# Nanobody variants against the XisI protein

The target was the bacterial XisI protein.

Target sequence: MDKITEYKTIVSALVTEIAEMTPADEQAETQLIIDNERGHYLLFSVGWQQNRREYLPFVHIDIQPNGRVYIQHDGTDLKIALLLVEKGIPKQDIVLAFQAPHRRHLIGEFAVA

Starting nanobody, numbered sequentially along its chain: QLQLVESGGGLVQPGGSLRLSCEASGKLGSLNSAYWYRQAPGKQRELVAFITKGGTTTYADSVKGRFTISRDNAKNTVYLQMNSLRPEDTAIYYCAKLFKVQGTLTGIWGKGTPVTVSS

Structure prediction before any mutation:
């Protein structure tokens, strides 16, 4: 299994696990959106919290052709970057893309681009 | 779908002990903070204890020193050892795997196991 295919398997399994832990209720549901061909992995919360529209991604991960995993957004307290490391994706292949590119050098061991 | 099933509840005399178990149908894996909550009749559900993936434990003041949370990853099981039980510990005990999404706590709850501490 090549590196990109392995990373897609790991990321897909993780976002699926998160989706299974956020069951739908009367107010909102979690929608899991996976494009394995293009490497896009998203979780959306969709619904209404009383009078407030609930409609936004709370997890967004991309796997780019350069073989790196971009965390575009982590709206959870799970520390998704560290979970991916635990599952076998080295820090140098993970980009904290929610940080501006010039700030990524301040994060240490993660990739800058 | 991940499911949580509690067991080990029952009737016990004050000063007694019970060990609650929470078995997960899937891997406890990467989403691995586990919680015990309890709810007495007519009261709001309250946190009893939790354990993080790294093994750090936290307890409510009312149970500190008497209850111990632990985990066995090989069995996909989380335990709550309850010693020196008191009548005020009477409640339905719930296992949960929880995390925050946009600041809101969410996750999966078990169905609960009742504990009665009574003479």
């Amino acid at each position: 299994m090549d590196k990109i295919t392995e990373y897609k398997t790991i990321v897909s399994a993780l976002v699926t696990e998160i989706a299974e832990m956020t069951p739908a209720d009367e107010q909102a549901e979690t929608q899991l959106i996976i494009d394995n061909e293009r490497g896009h992995y998203l979780l959306f919360s969709v619904g209404w919290q009383q009078n407030r529209r609930e409609y936004l991604p709370f997890v967004h991960i991309d796997i780019q052709p350069n073989g790196r995993v971009y965390i575009q957004h982590d709206g959870t307290d799970l520390k998704i970057a560290l979970l991916l490391v635990e599952k076998g994706i080295p820090k140098q292949d993970i980009v904290l893309a929610f940080q501006a590119p010039h700030r990524r050098h301040l994060i240490g061991e993660f990739a800058v681009a | 779908q991940l499911q949580l099933v509690e067991s080990g509840g029952g009737l016990v005399q004050p000063g007694g002990s019970l060990r609650l178990s929470c078995e997960a149908s899937g891997k406890l894996g990467s989403l691995n903070s586990a919680y015990w909550y309890r709810q007495a009749p007519g009261k709001q559900r309250e946190l009893v204890a939790f354990i993080t993936k790294g093994g750090t434990t936290t307890y409510a003041d009312s149970v500190k020193g008497r209850f111990t949370i632990s985990r066995d990853n090989a069995k996909n099981t989380v335990y709550l050892q309850m010693n020196s039980l008191r009548p005020e510990d009477t409640a339905i005990y719930y296992c949960a795997k929880l995390f925050k999404v946009q600041g809101t706590l969410t996750g999966i709850w078990g169905k609960g196991t009742p504990v009665t501490v009574s003479s």

All structures and binding effects described here were computed, not measured.

## CDR1 and CDR3 along the target's helices

The L31→H + G107→Y variant was predicted to bind worse than the starting sequence, which remained the working design. Binder L31, in CDR1, had rested against target E17, I18, M21 and L78, while G107, in CDR3, only grazed target M21 and P23. Histidine may be too polar for that largely nonpolar patch, or tyrosine too bulky to replace glycine, but the variant could not be placed reliably on the target.

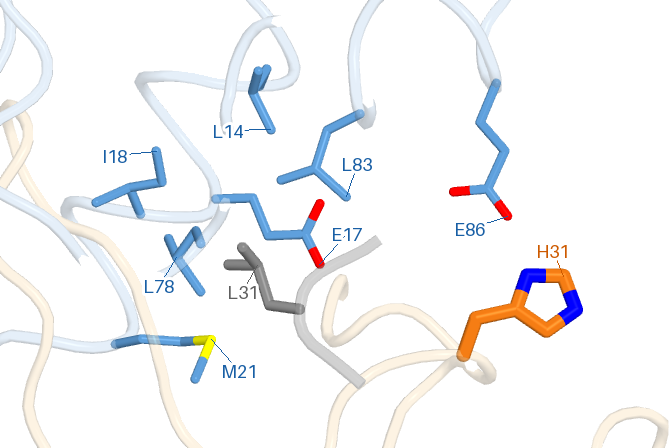
L31→H near target I18, M21 and L78, overlaid on the earlier pose, with the old side chain gray, the new one orange and target residues blue. Each close-up shows one of several predicted models, with close polar atoms joined by dashes; the text counts only contacts that most of the models share.

For S30→K + F99→K, the modelled consequence was that binding worsened, and neither substitution was kept. Binder S30 had hydrogen-bonded to target E17 and K87, and the ring of F99, in CDR3, had lain against target I18, M21, T22, T76 and L78. No dependable pose emerged. Lysine at 99 would bring a charge into a hydrophobic site, and lysine at 30 might be repelled by target K87.

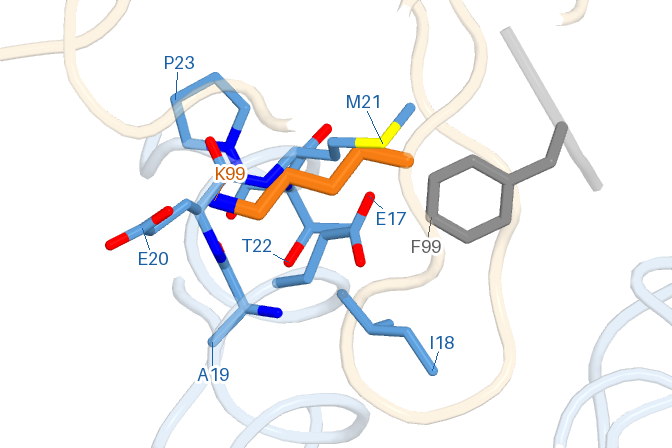
F99→K overlaid on the earlier pose, near target I18, M21 and T22.

When F99→V + K100→R was made, predicted binding fell sharply, leaving the working design unchanged. Binder K100 had leaned on target D77 and formed backbone hydrogen bonds with it, which arginine could in principle preserve. Valine is hydrophobic but probably too short to span the surface that F99 covered. The new geometry was uncertain, and the two effects were not separated.

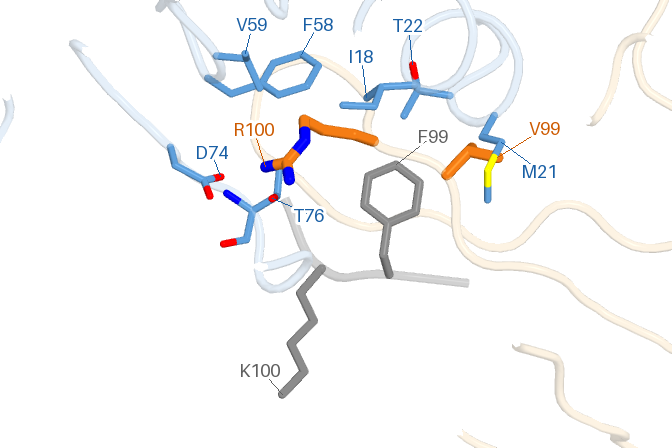
F99→V + K100→R overlaid on the earlier pose, near target I18, M21 and T76.

The modelled grip of the F99→R + K100→Y variant was far looser than that of the working design, and the pair was dropped. Although no trustworthy complex was obtained, a charged guanidinium group seems a poor replacement for a phenyl ring beside target I18, M21 and L78. Tyrosine at 100 may also have disturbed the pairing with target D77.

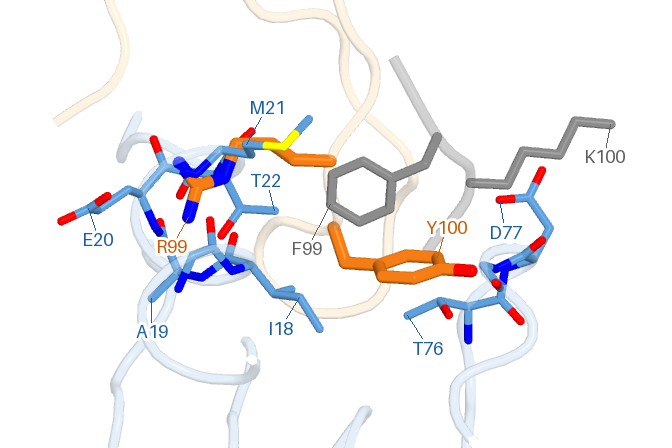
F99→R + K100→Y overlaid on the earlier pose, near target M21, D77 and L78.

Computation gave much weaker binding for G107→D + I108→Y, which was set aside. Binder I108 had packed against target M21, with G107 at the fringe of the same patch. The variant's placement was unresolved. Aspartate may have been unfavorable near target M21 and P23, or the tyrosine ring too large for the space that isoleucine occupied.

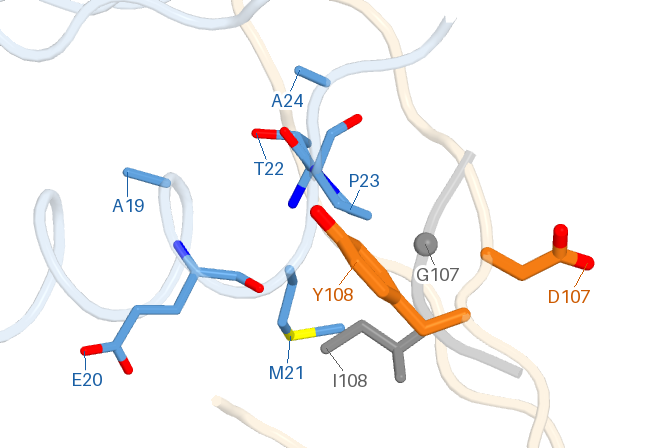
G107→D + I108→Y overlaid on the earlier pose, near target E20, M21 and P23.

The S30→I + G107→Y variant was expected to bind far worse and was not retained. Isoleucine lacks the hydroxyl that suits binder S30 to the charged target residues E17 and K87. Tyrosine at 107 had now appeared in two weaker variants, hinting at limited room there, but neither variant isolated it or yielded a reliable pose.

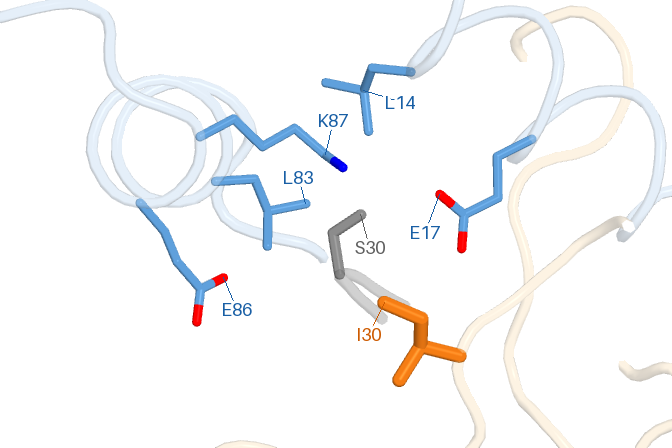
S30→I overlaid on the earlier pose, near target E17, E86 and K87.

## The CDR3 tip and the middle of CDR1

For Q102→R alone, predicted binding worsened greatly, so glutamine stayed. Binder Q102 had lain against the target strand residues L56 and F58, and its main chain had hydrogen-bonded to that of target G75. Arginine's contacts could not be established, but its extra length and positive charge plausibly fit poorly against this nonpolar surface.

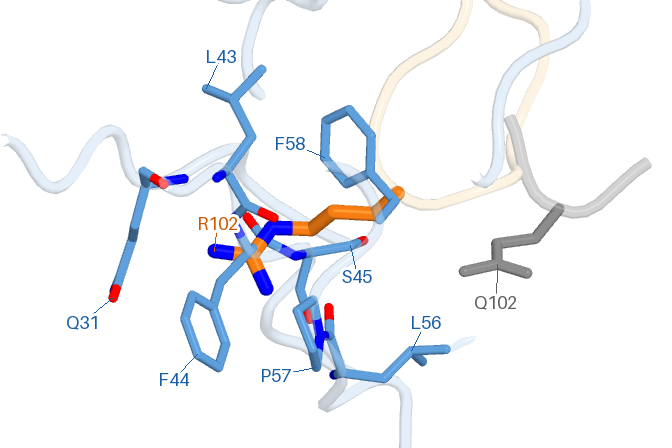
Q102→R overlaid on the earlier pose, near target L56, P57 and F58.

When L31→P was made, computed binding stayed about level, and the working design kept leucine. Proline gave up the contacts with target E17, I18, M21 and L78 and settled against target L83, while binder K97 lost touch with target M21. A smaller nonpolar residue thus seemed acceptable here, perhaps because the new contact offset those lost.

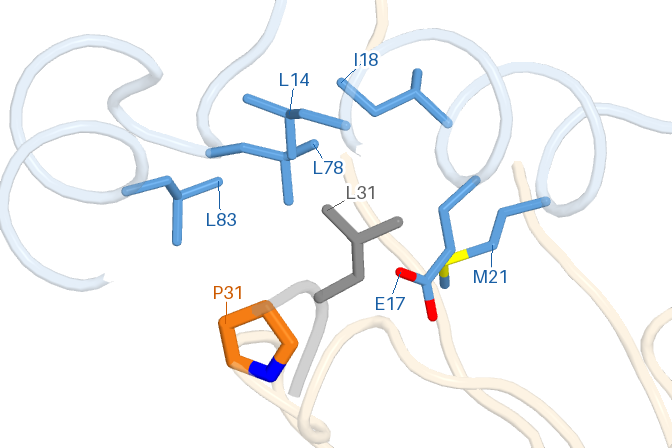
L31→P among target E17, I18, M21, L78 and L83.

The predicted hold of the F99→S + K100→N variant was much looser, and it was discarded without a credible pose. Serine offers almost none of the hydrophobic surface that F99 presented to target I18, M21 and L78. Asparagine might also have altered the backbone shape facing target D77, so the loss could not be assigned to position 99 alone.

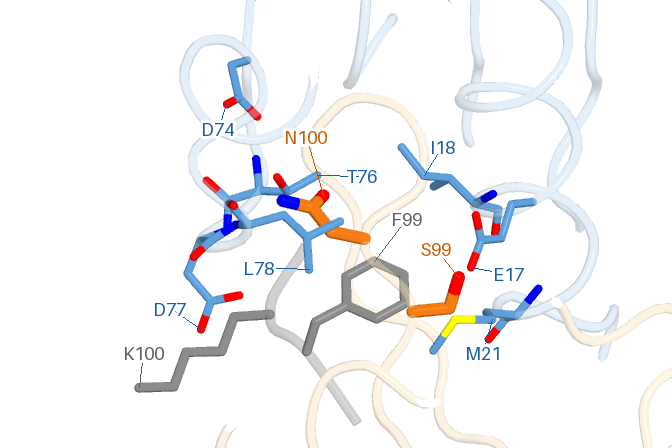
F99→S + K100→N overlaid on the earlier pose, near target I18, M21, D77 and L78.

Computation gave tighter binding for L28→Q + N32→G, which became the working design. Neither CDR1 position had made a steady contact before. Afterwards, binder Q28 brushed target E17 and E20, G32 brushed target L78, and K97 no longer rested on target M21. Glutamine may suit the acidic side of the helix better than leucine does, but such light contacts do not fully explain the gain.

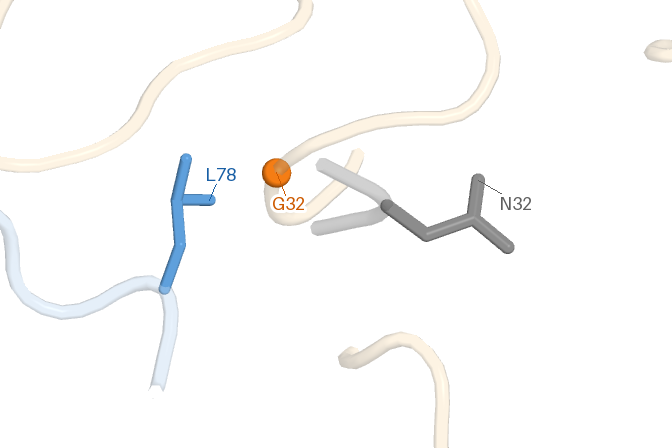
N32→G beside target L78, with the old binder overlaid on the new pose.

## The target's D77 loop and acidic helix edge

The K100→N + V101→L variant was predicted to bind far worse than the new working design and was not adopted. Binder K100 had paired with target D77 through its backbone, and V101 had sat against target F58. The variant's pose was unreliable. Replacing β-branched valine, which favors an extended backbone, might have upset that pairing, as might the asparagine.

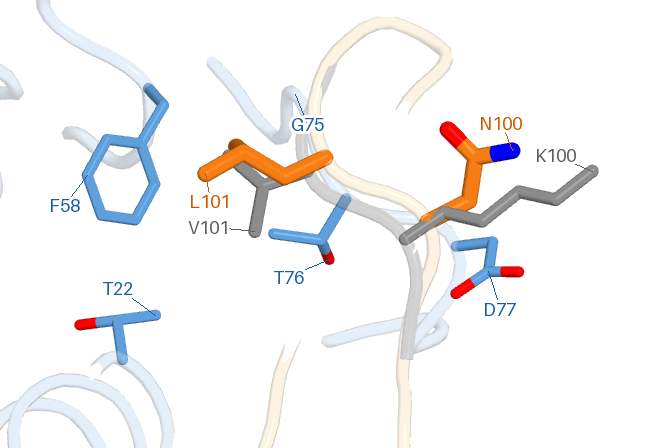
K100→N + V101→L near target F58, G75, T76 and D77.

For K27→N, the computed consequence was a large loss of binding, and lysine was retained. Binder K27, in CDR1, had only skimmed target E17, and the variant had no well-defined pose, so direct contacts do not account for the size of the effect. The lysine may supply longer-range attraction to target E17 and E20.

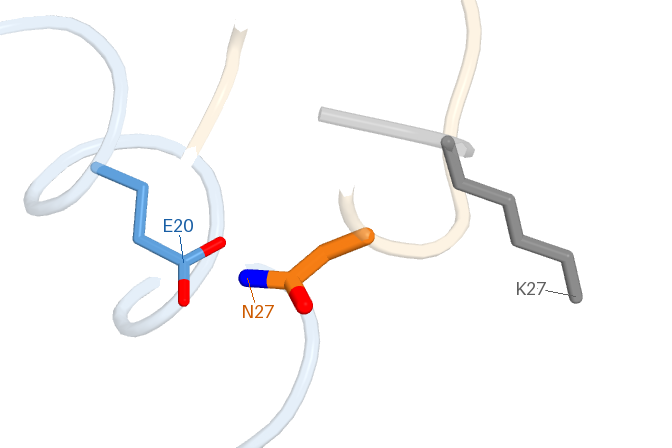
K27→N overlaid on the earlier pose, near target E20.

With F99→L + Q102→T, expected binding dropped steeply, and both substitutions were left behind. Binder F99 had covered target I18, M21, T22 and L78, while Q102 had engaged target L56, F58 and G75. Both replacements are smaller and may have left these surfaces poorly covered, although the modelled complex was too uncertain to confirm it.

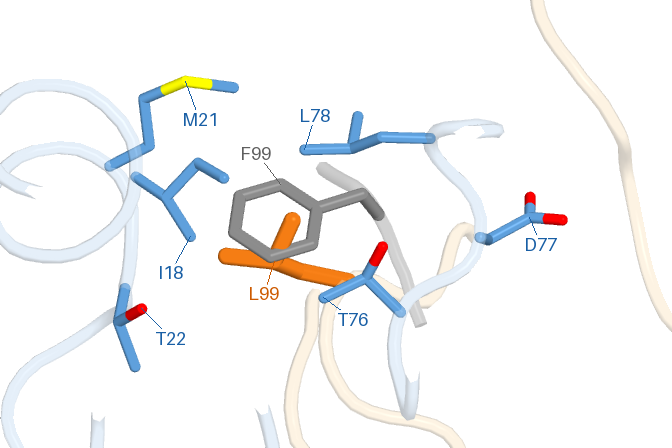
F99→L among target I18, M21, T22 and L78.

The modelled grip of the G29→L variant was tighter, and it became the working design. Glycine had scarcely reached target E17 and M21, whereas leucine packed against M21, probably burying more of that nonpolar side chain. Elsewhere, binder K27 gained a salt bridge to target E20, framework L2 met the same residue, and L31 reached target L14, although Q102 lost contact with target F58. The benefit may therefore have included a wider adjustment of the interface.

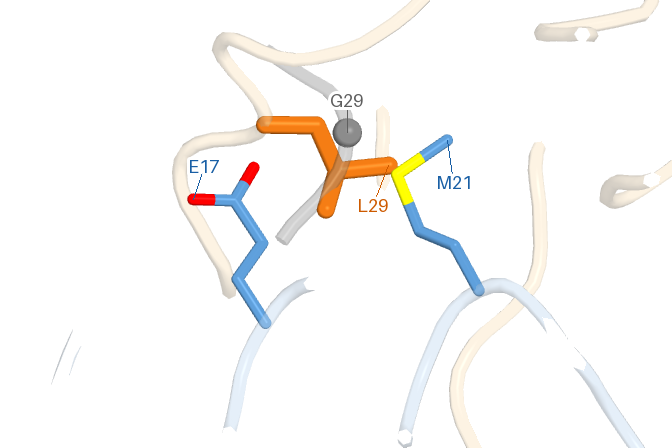
G29→L beside target E17 and M21.

## CDR3 backbone pairing and CDR1 packing

Computation gave far weaker binding for Q102→R + T104→G, which was not carried forward. Binder Q102 had touched target L56 and hydrogen-bonded to target H73 and the G75 backbone, while T104 had no lasting contact. No reliable pose was found, but the earlier result for Q102→R alone makes arginine the likelier cause.

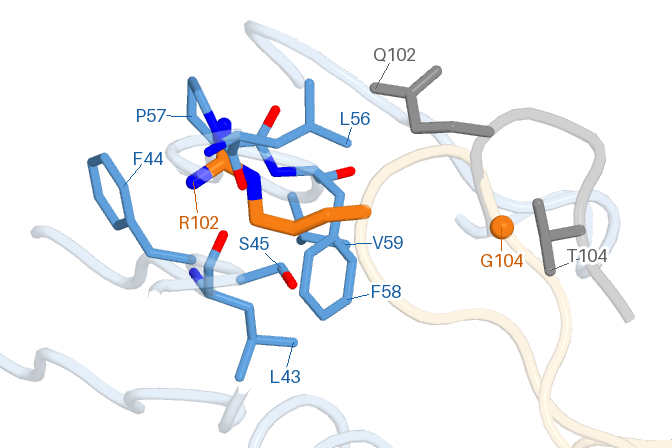
Q102→R + T104→G overlaid on the earlier pose, near target L56, P57 and F58.

The S33→G + K100→R variant was predicted to bind about equally well, so the working design stood. Arginine reproduced lysine's backbone hydrogen bonds and packing with target D77, suggesting that either long, basic side chain can serve. Binder position 33 made no steady contact in either form, and L31 lost a backbone hydrogen bond to target E17.

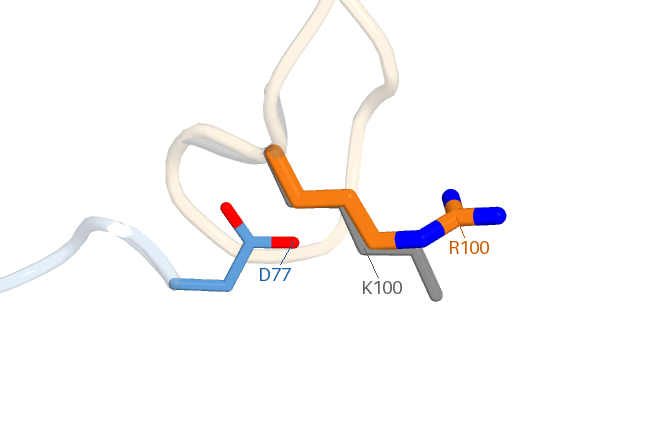
K100→R beside target D77.

For L29→R + F99→L, modelled binding worsened greatly, and the pair was rejected. Arginine at 29 lost the packing against target M21 and only grazed E17. Leucine at 99 kept target M21, T22, T76 and L78 but no longer reached I18. Binder L2 and K27 also parted from target E20, and S30 lost a hydrogen bond to target E17. Either substitution could have loosened the hold on this helix.

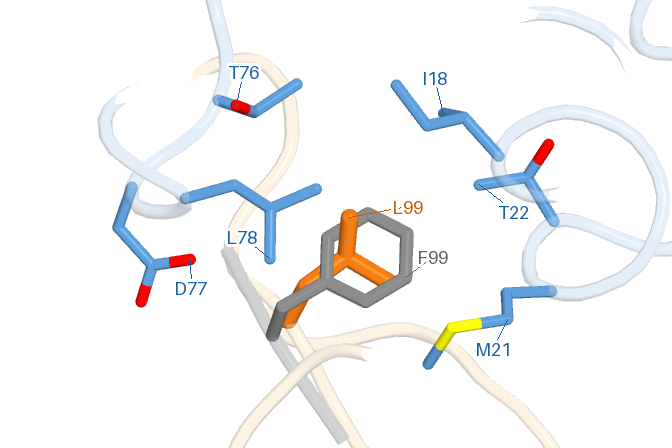
F99→L among target I18, M21, T76 and L78.

When Q28→K + L31→S was made, predicted binding went far down, and the working design was unchanged. Lysine at 28, like glutamine, only brushed target E17. Binder L31 had nestled among target L14, E17, I18, M21, L78 and L83, whereas serine instead hydrogen-bonded to target E86. Binder L2 and K27 lost target E20, and S30 lost its backbone bond to target E17. The missing hydrophobic packing seems the likeliest cause, although L31→S was not tested alone.

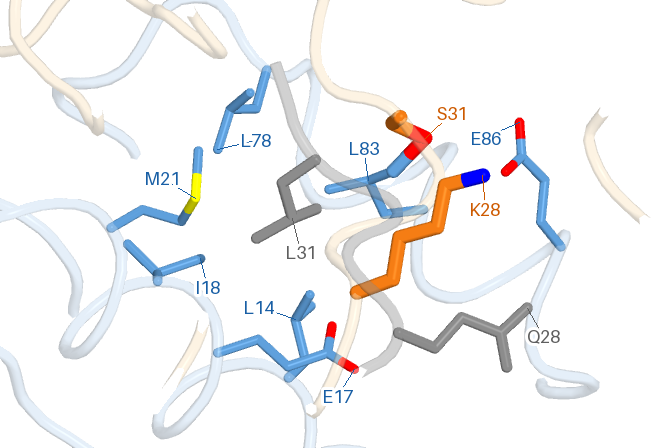
Q28→K + L31→S near target L14, E17, M21, L83 and E86.

The computed grip of the G32→N + S33→G variant was tighter, and it became the working design. The restored asparagine packed against target L78, which glycine had only brushed, while position 33 still made no steady contact. Binder Q1, L2 and Q28 gained hydrogen bonds to the backbones of target T22, E20 and E17, respectively. In exchange, L2's packing and K27's salt bridge with target E20 disappeared, as did S30's backbone bond to target E17. Glycine at 33 may have let the loop settle around N32, but neither substitution can be credited alone.

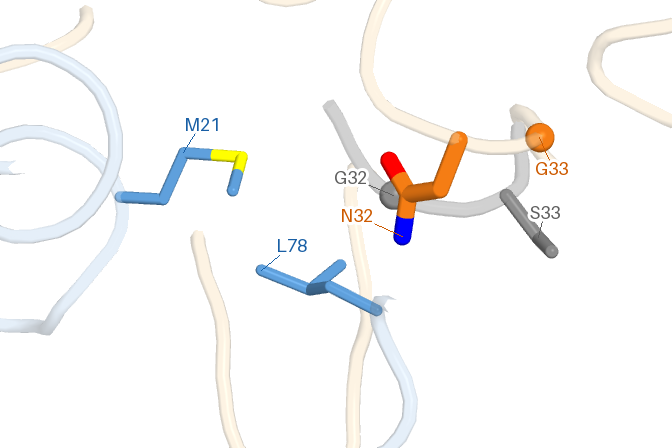
G32→N + S33→G near target M21 and L78.

## The interface as a whole

The best design overall carried L28→Q + G29→L + S33→G, with position 32 back at its original asparagine. It was predicted to bind far better than the start, and its interface was modelled with confidence.

Final sequence: QLQLVESGGGLVQPGGSLRLSCEASGKQLSLNGAYWYRQAPGKQRELVAFITKGGTTTYADSVKGRFTISRDNAKNTVYLQMNSLRPEDTAIYYCAKLFKVQGTLTGIWGKGTPVTVSS

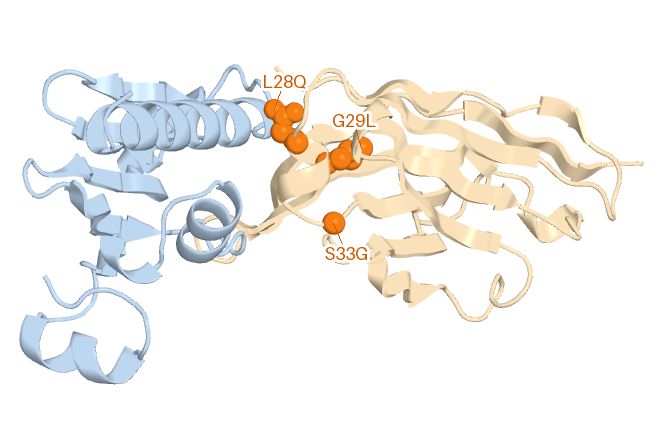
The whole final complex, with the target pale blue, the binder pale orange and side chains that differ from the start as orange spheres.

The predictions favor a binder that covers the hydrophobic surface around target I18, M21 and L78. Binder F99 was central to this, and every variant that replaced its ring with a smaller or charged side chain fared worse, though always alongside another substitution. Position 31 appears to need a nonpolar residue, with leucine retained and proline tolerated, and I108 adds cover over target M21 and P23. Leucine was favored over glycine at 29, although its contact with target M21 was not evident in the final model.

In the rest of CDR3, the predictions favor preserving the backbone hydrogen bonds to target D77 and G75. This went with lysine or arginine at binder position 100, valine at 101 against target F58, and glutamine at 102 against target L56 and H73. Around the rim they favor polar residues: K27 and Q28 near target E17 and E20, and N32, paired with G33, beside target L78. Binder K53 formed a salt bridge with target E86 but was never varied.

The substitutions most clearly disfavored are Q102→R and K27→N, each of which caused a large predicted loss by itself. With less certainty, the paired variants also argue against polar residues at binder position 31, replacing serine at 30, and adding bulk or charge at 107 and 108.